A tyrosine on a loop marks one end of this site on the target, a small secreted protein from leotiomyceta. The binder is a helical minibinder of 64 residues. All structures and binding effects here are computed, not measured.

Target sequence: MHFSLSSSTALAASALLATAVNAAHIKVNYYSDGGCSNYMKSIYPSTDWTCYDYSWTGQNSVGIAECTFPNGVCYCDFYTHGSCSGASIGKSLSYGGSDPGWCASNWGHGFESMRCGVIHDP

Starting binder: DPIEELRREIERLAADSGLPLARRIANAARSAMGQSRSGTMPADLARRVLEDFRDHILDSLARQ

Predicted structure:
Amino acid sequence: MHFSLSSSTALAASALLATAVNAAHIKVNYYSDGGCSNYMKSIYPSTDWTCYDYSWTGQNSVGIAECTFPNGVCYCDFYTHGSCSGASIGKSLSYGGSDPGWCASNWGHGFESMRCGVIHDP
Amino acid sequence: DPIEELRREIERLAADSGLPLARRIANAARSAMGQSRSGTMPADLARRVLEDFRDHILDSLARQ
């Protein structure tokens, strides 16, 4: 019975620590009510203004829940039509950290698509 | 350039207000201009972003 001799496995665990420090992200929460209270689901959209077309429904309000970019402002824009077309009917803006962004409500228009980006210092 | 004029308006509002949030917004507006000029941010979105920044400062001033 030998507990102290196998030290070779410790090296593999050390290699994984560097990958746990991941890139910053935007987390967006969706709500079933019109006032960002009754949580429904979250997504982690791209942060390069790439458009996301919803394949699901039931959302009546939305807001940024997390903006973890150092010195970054997170901005999400919400649209009446797919492919980020039509009128922008809401936005959520977060100035960093886990501070909640603005709540956007879809009174009478609906959200069909959205896009997010990060406004960094150069 | 109407977008640059808007960025300058944001800077003036922030400087006049003395609000820490307005300074943060003015810094973000400068960076948004850089992203728009480099093509990283869609140009049509850049105007809306700056308009929202200006409106946020104005709303903050109205609540003082």

That tyrosine, the target's Tyr95, meets the binder's second and third helices, which reach across the target's strands toward its Trp49. Each trial alters the running best, and changes carry forward only when predicted binding improves.

Problem: Does P42Y improve predicted affinity?

Solution: No, predicted affinity drops. The binder's loop residue Pro42 rests against target Trp49 and Arg115. Tyrosine finds no lasting contact, and binder Asp44 loses its salt bridge to Arg115, suggesting that proline positions its neighbours.

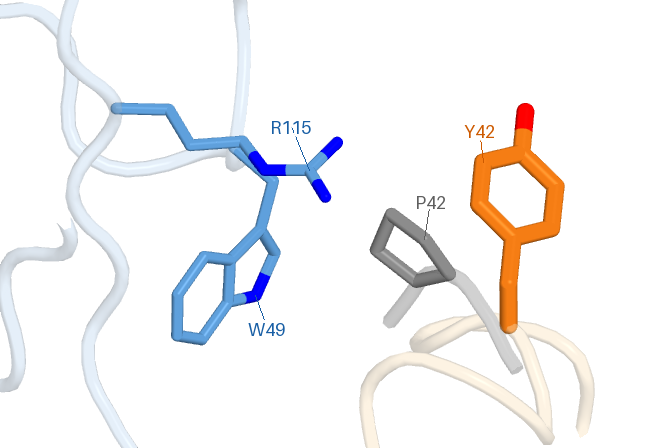
P42Y beside target Trp49 and Arg115, with the old side chain gray, the new one orange and target residues blue. These views use one predicted model apiece and draw its polar contacts as dashes; some don't hold up in repeat predictions, and the text doesn't count them.

Problem: Is the modelled effect of D44E, L45M and V49L on affinity positive, negative, or null?

Solution: Negative. On the third helix, Met45 and Leu49 reach more of the target, but Glu44 only grazes target Arg115. The lost salt bridge may outweigh the added packing, though no change is isolated.

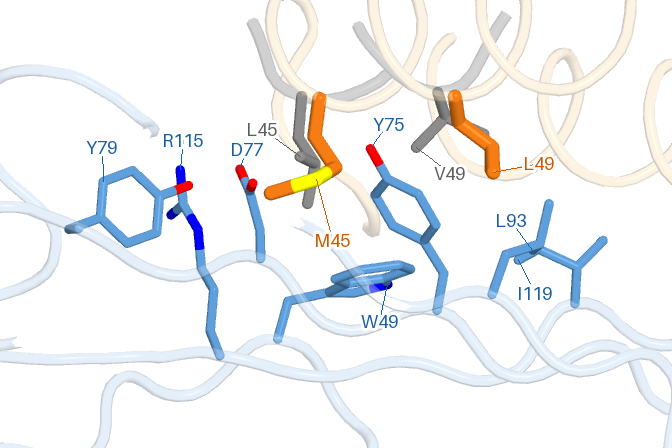
L45M and V49L near target Trp49, Tyr75 and Ile119.

Problem: Is predicted binding enhanced by R24Y, A32F and F53M?

Solution: No, it is greatly diminished. Binder Arg24 normally hydrogen-bonds to the target backbone at Gly72 and Tyr95, Ala32 brushes target Ile119, and Phe53 covers target Leu93 and Ile119. The variant cannot be placed reliably, leaving the cause unclear.

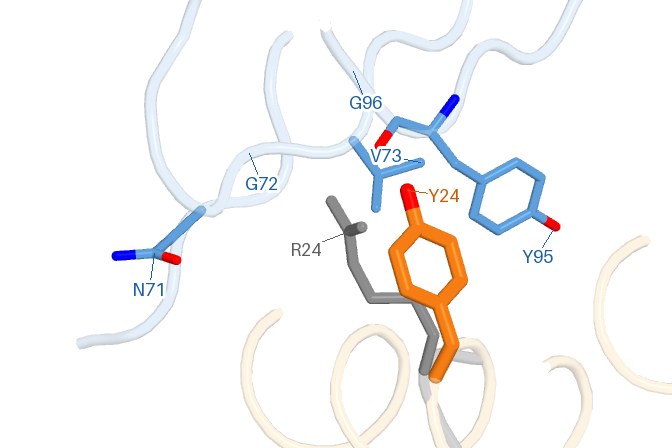
R24Y, overlaid on the earlier pose, near target Gly72 and Tyr95.

Problem: Could you tell me whether A28T, Q35F, D44S and D52A improve affinity?

Solution: No, computed affinity drops. Binder Thr28 gains a hydrogen bond to target Asp121, and Phe35 trades a backbone bond for contact with target Ile119. Ser44 and Ala52 give up the salt bridges to target Arg115 and Lys91, plausibly a costly combination.

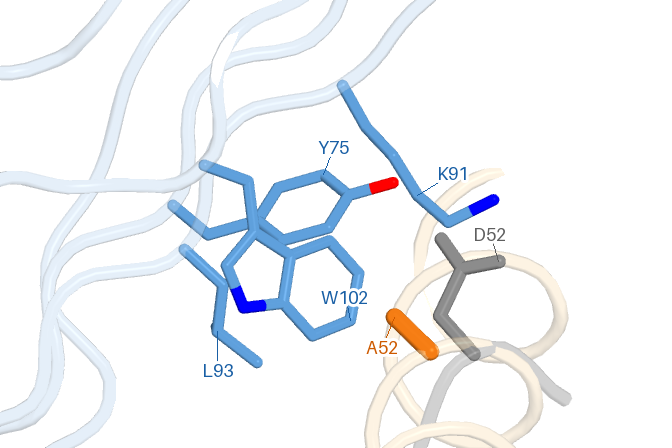
D52A near target Tyr75, Lys91 and Trp102.

Problem: Is the predicted effect of L21P, S31E, T40G and L45I positive, negative, or null?

Solution: Negative. Binder Glu31 and Ile45 still pack against the target, and position 40 stays marginal. However, target Tyr95 loses both its contact with binder Leu21 and its hydrogen bond from His56. Proline may disturb the second helix, but the other changes could contribute.

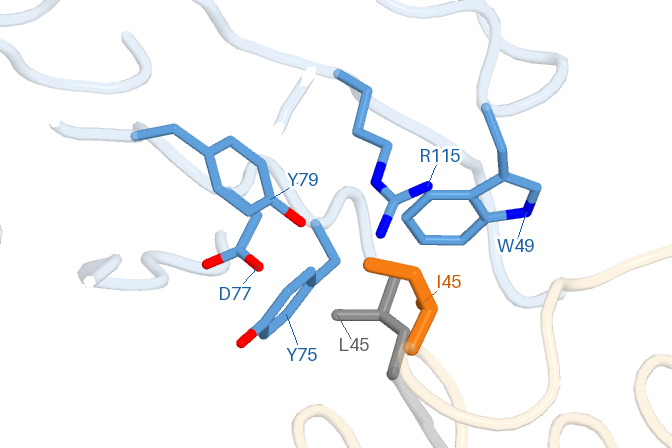
L45I near target Trp49, Asp77 and Arg115.

Problem: Is modelled binding enhanced by L45V?

Solution: Yes, enhanced, and this becomes the running best. The shorter valine keeps touching target Trp49 but withdraws from the charged Asp77, while binder Val49 gains contact with target Ile119. A compact side chain may let the third helix settle better.

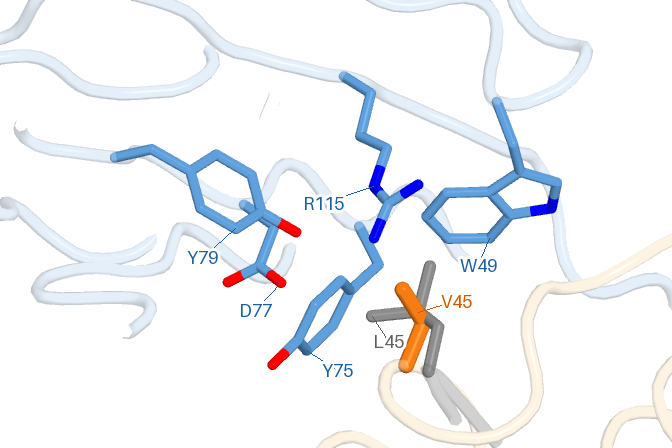
L45V near target Trp49, Tyr75 and Asp77.

Problem: Do R24H, M41E, V45I and D52G improve affinity?

Solution: No, expected affinity drops sharply. No trustworthy bound structure emerges, so explanations are tentative. The changes remove the arginine that grips the target backbone and the aspartate paired with target Lys91, and put a charge where binder Met41 meets the hydrophobic target residues Trp49 and Ile119.

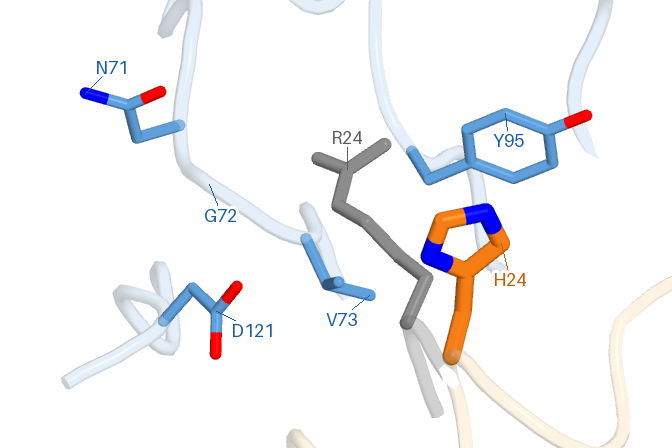
R24H near target Gly72, Tyr95 and Asp121.

Problem: Is the computed effect of H56F on affinity positive, negative, or null?

Solution: Strongly negative. His56, on the third helix, hydrogen-bonds to target Tyr95 and lies against it and Trp102. Phenylalanine keeps only Trp102, and binder Arg24 loses its bond to target Gly72. Losing hold of Tyr95 probably loosens this end.

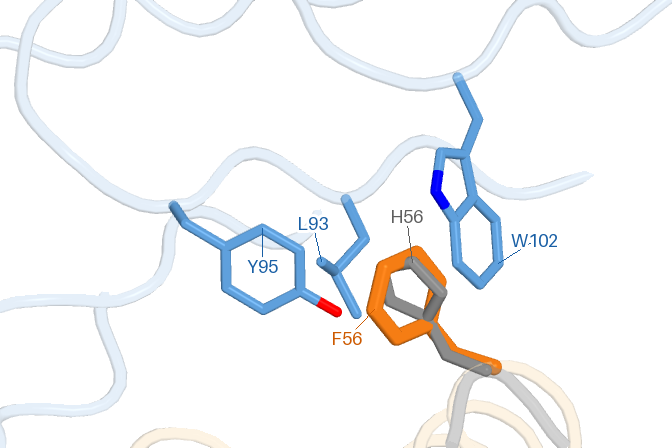
H56F near target Tyr95 and Trp102.

Problem: Is predicted binding enhanced by S31V, S36A and R47V?

Solution: Yes, enhanced, and all three are kept. On the second helix, Val31 exchanges serine's bond to the target His120 backbone for packing against Ile119, His120 and Pro122. Binder positions 36 and 47 make no lasting contact, so Val31 is the likeliest contributor, though untested alone.

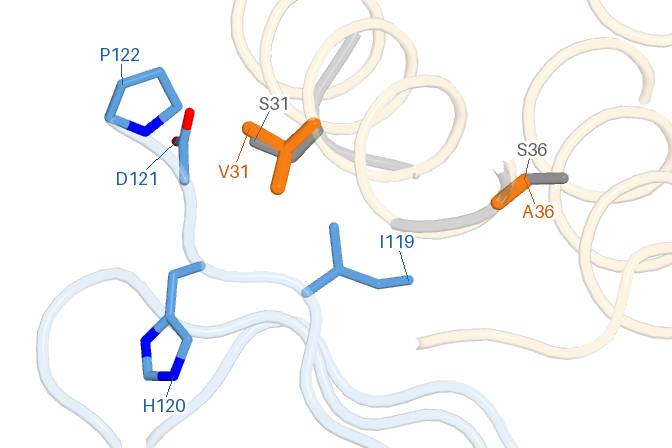
S31V and S36A with target Ile119, His120 and Pro122.

Problem: Could you tell me whether Q35M, V45L and H56Q improve affinity?

Solution: No, predicted affinity falls steeply. Binder Met35 swaps a backbone hydrogen bond for hydrophobic contact, and Leu45 returns to target Asp77. Gln56 turns from target Tyr95 to Ser92, while binder Arg24 stops packing against Tyr95. Any of these could contribute.

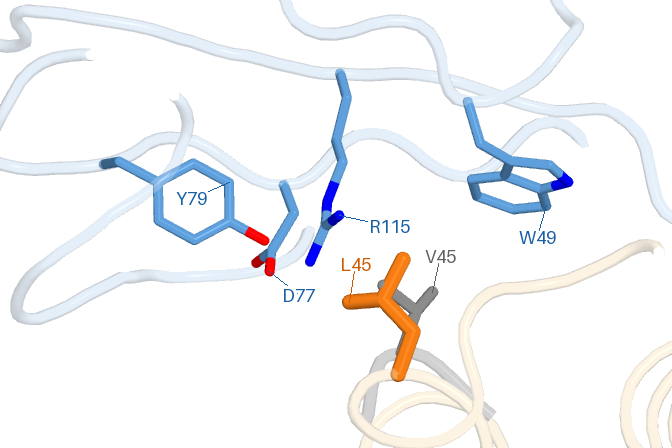
V45L near target Trp49, Asp77 and Arg115.

Problem: Is the modelled effect of D44W positive, negative, or null?

Solution: Strongly negative. Tryptophan reaches target Tyr79 but forfeits the salt bridge to Arg115, and binder Pro42 comes away from target Trp49 and Arg115. Aromatic contact seems a poor substitute for this charge pair.

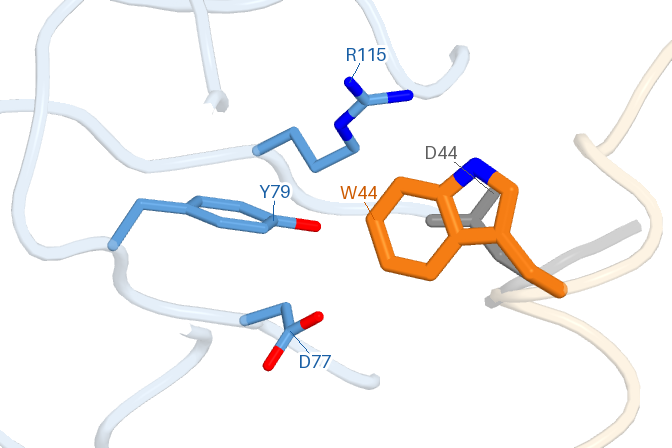
D44W near target Tyr79 and Arg115.

Problem: Is computed binding enhanced by F53I?

Solution: No, it is much diminished. Phe53 extends from the third helix onto target Val73 and Leu93, whereas isoleucine merely skims Leu93 and Tyr95. This hydrophobic patch apparently needs the ring's reach.

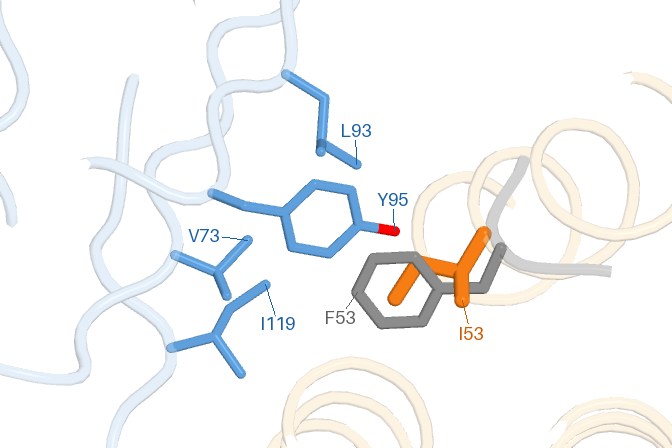
F53I near target Val73, Leu93 and Tyr95.

Problem: Does Q35W improve affinity?

Solution: No, predicted affinity drops sharply. Binder Gln35 hydrogen-bonds to the backbone of target Val118. Tryptophan may be too bulky beside that strand, but the variant's placement is too uncertain to tell.

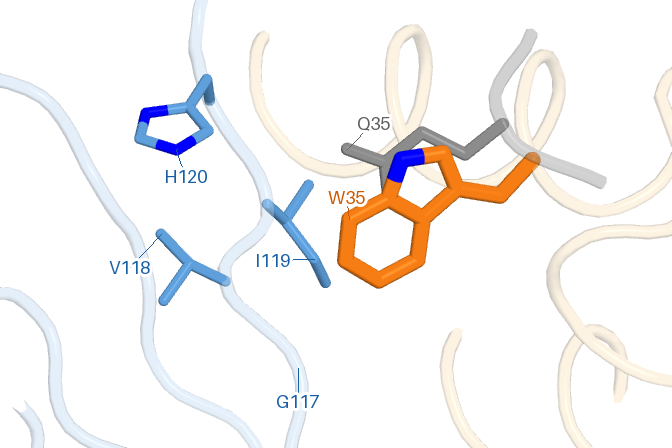
Q35W near target Val118 and Ile119.

Problem: Is the expected effect of P42L on affinity positive, negative, or null?

Solution: Strongly negative. Leucine loses target Trp49 and hardly reaches Arg115, and the salt bridge from binder Asp44 disappears, as with tyrosine. Proline's rigid shape probably matters more than hydrophobicity.

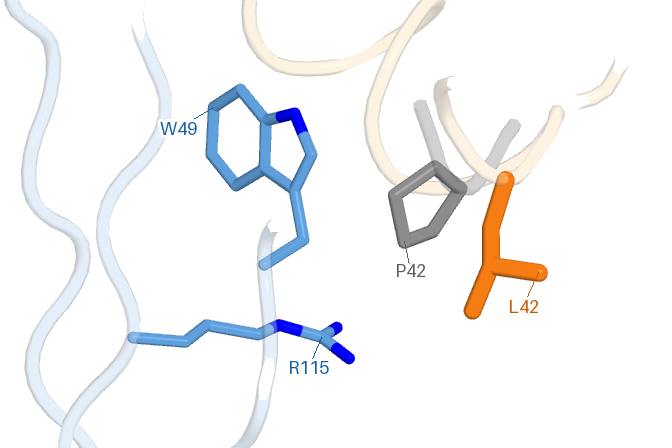
P42L near target Trp49 and Arg115.

Problem: Is predicted binding enhanced by P42Y, V45Y and H56F?

Solution: No, it is greatly diminished, with no dependable structure to inspect. Two of these changes are already unfavorable alone, and tyrosine may crowd the space that binder Val45 fills beside target Trp49.

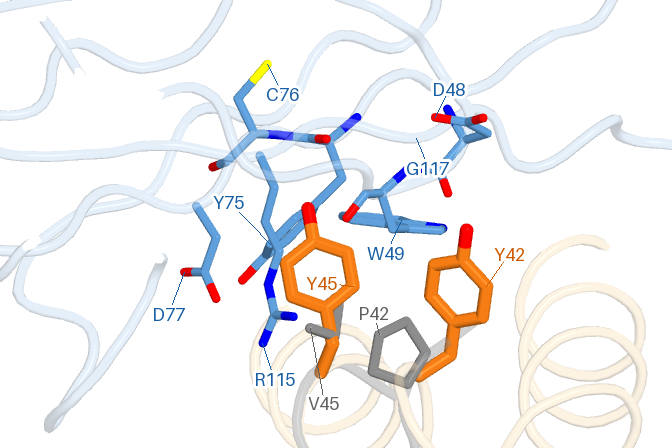
V45Y and P42Y, overlaid on the earlier pose, near target Trp49, Tyr75 and Arg115.

Problem: Could you tell me whether A28L improves affinity?

Solution: Yes, modelled affinity improves, and Leu28 joins the running best. From the second helix, alanine scarcely reaches target Val73, Ile119 and Asp121, while leucine sits against all three. Filling that gap seems to outweigh losses elsewhere, including the backbone bond made by binder Gln35.

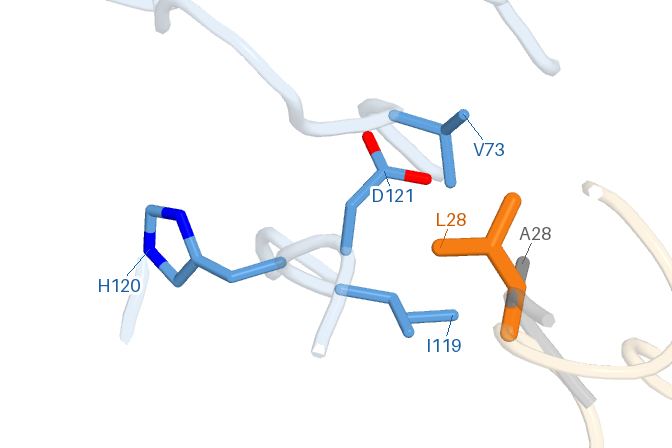
A28L near target Val73, Ile119 and Asp121.

Problem: Is the computed effect of I25L, P42I and F53L positive, negative, or null?

Solution: Strongly negative. The changes alter binder Ile25, which leans on target Tyr95, and replace Pro42 and Phe53, both sensitive in single changes. Without a credible pose, their shares cannot be separated.

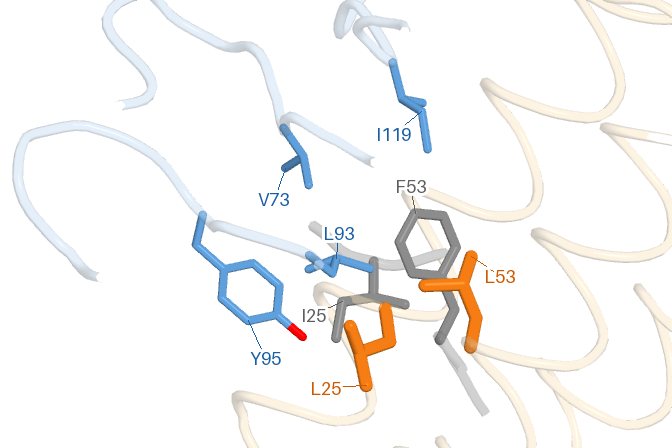
F53L and I25L near target Val73, Leu93 and Tyr95.

Problem: Is predicted binding enhanced by R8E, A32V, D52A and H56K?

Solution: Yes, enhanced, and all four are kept. Binder Val32 packs against target Ile119, which alanine only brushes, and Lys56 preserves contact with target Tyr95. Ala52 still touches target Lys91 and Trp102, although the salt bridge and the hydrogen bond to Tyr75 are gone. Glu8, on the first helix, makes no lasting contact. The added packing may help, but no single change can take the credit.

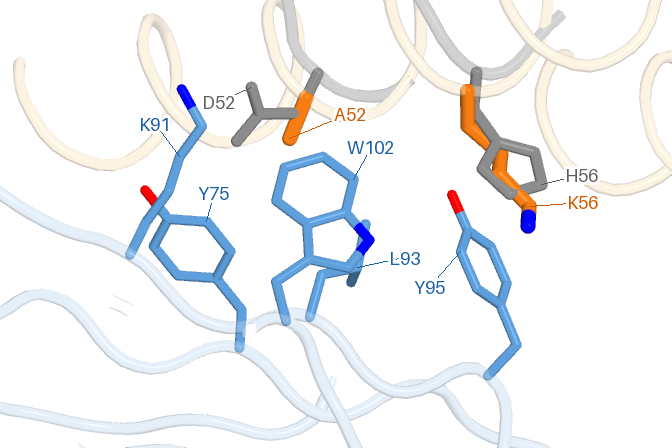
D52A and H56K near target Lys91, Tyr95 and Trp102.

The overall best carries R8E, A28L, S31V, A32V, S36A, L45V, R47V, D52A and H56K. It is predicted to bind far better than the start, with a confidently modelled interface.

Final binder: DPIEELREEIERLAADSGLPLARRIANLARVVMGQARSGTMPADVAVRVLEAFRDKILDSLARQ

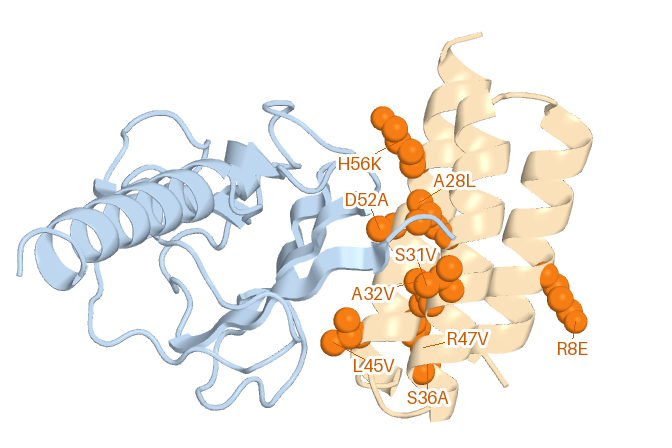
The final complex, with the target pale blue, the binder pale orange and changed side chains as orange spheres.

The predictions favor aliphatic side chains along the binder's second helix: leucine at 28 against target Val73 and Ile119 and, on evidence from grouped changes, valines at 31 and 32. Around target Trp49 and Arg115, they favor the binder's rigid Pro42, short acidic Asp44 and compact Val45. Binder Arg48 pairs with target Asp77 but is never varied.

Toward target Tyr95, they favor the binder's aromatic Phe53, backbone bonds from Arg24, and a histidine or lysine at 56 that stays against the tyrosine, while an acid at 52 appears dispensable. They weigh against replacing binder Pro42, shortening Phe53, placing tryptophan at 35 or 44, and placing phenylalanine at 56.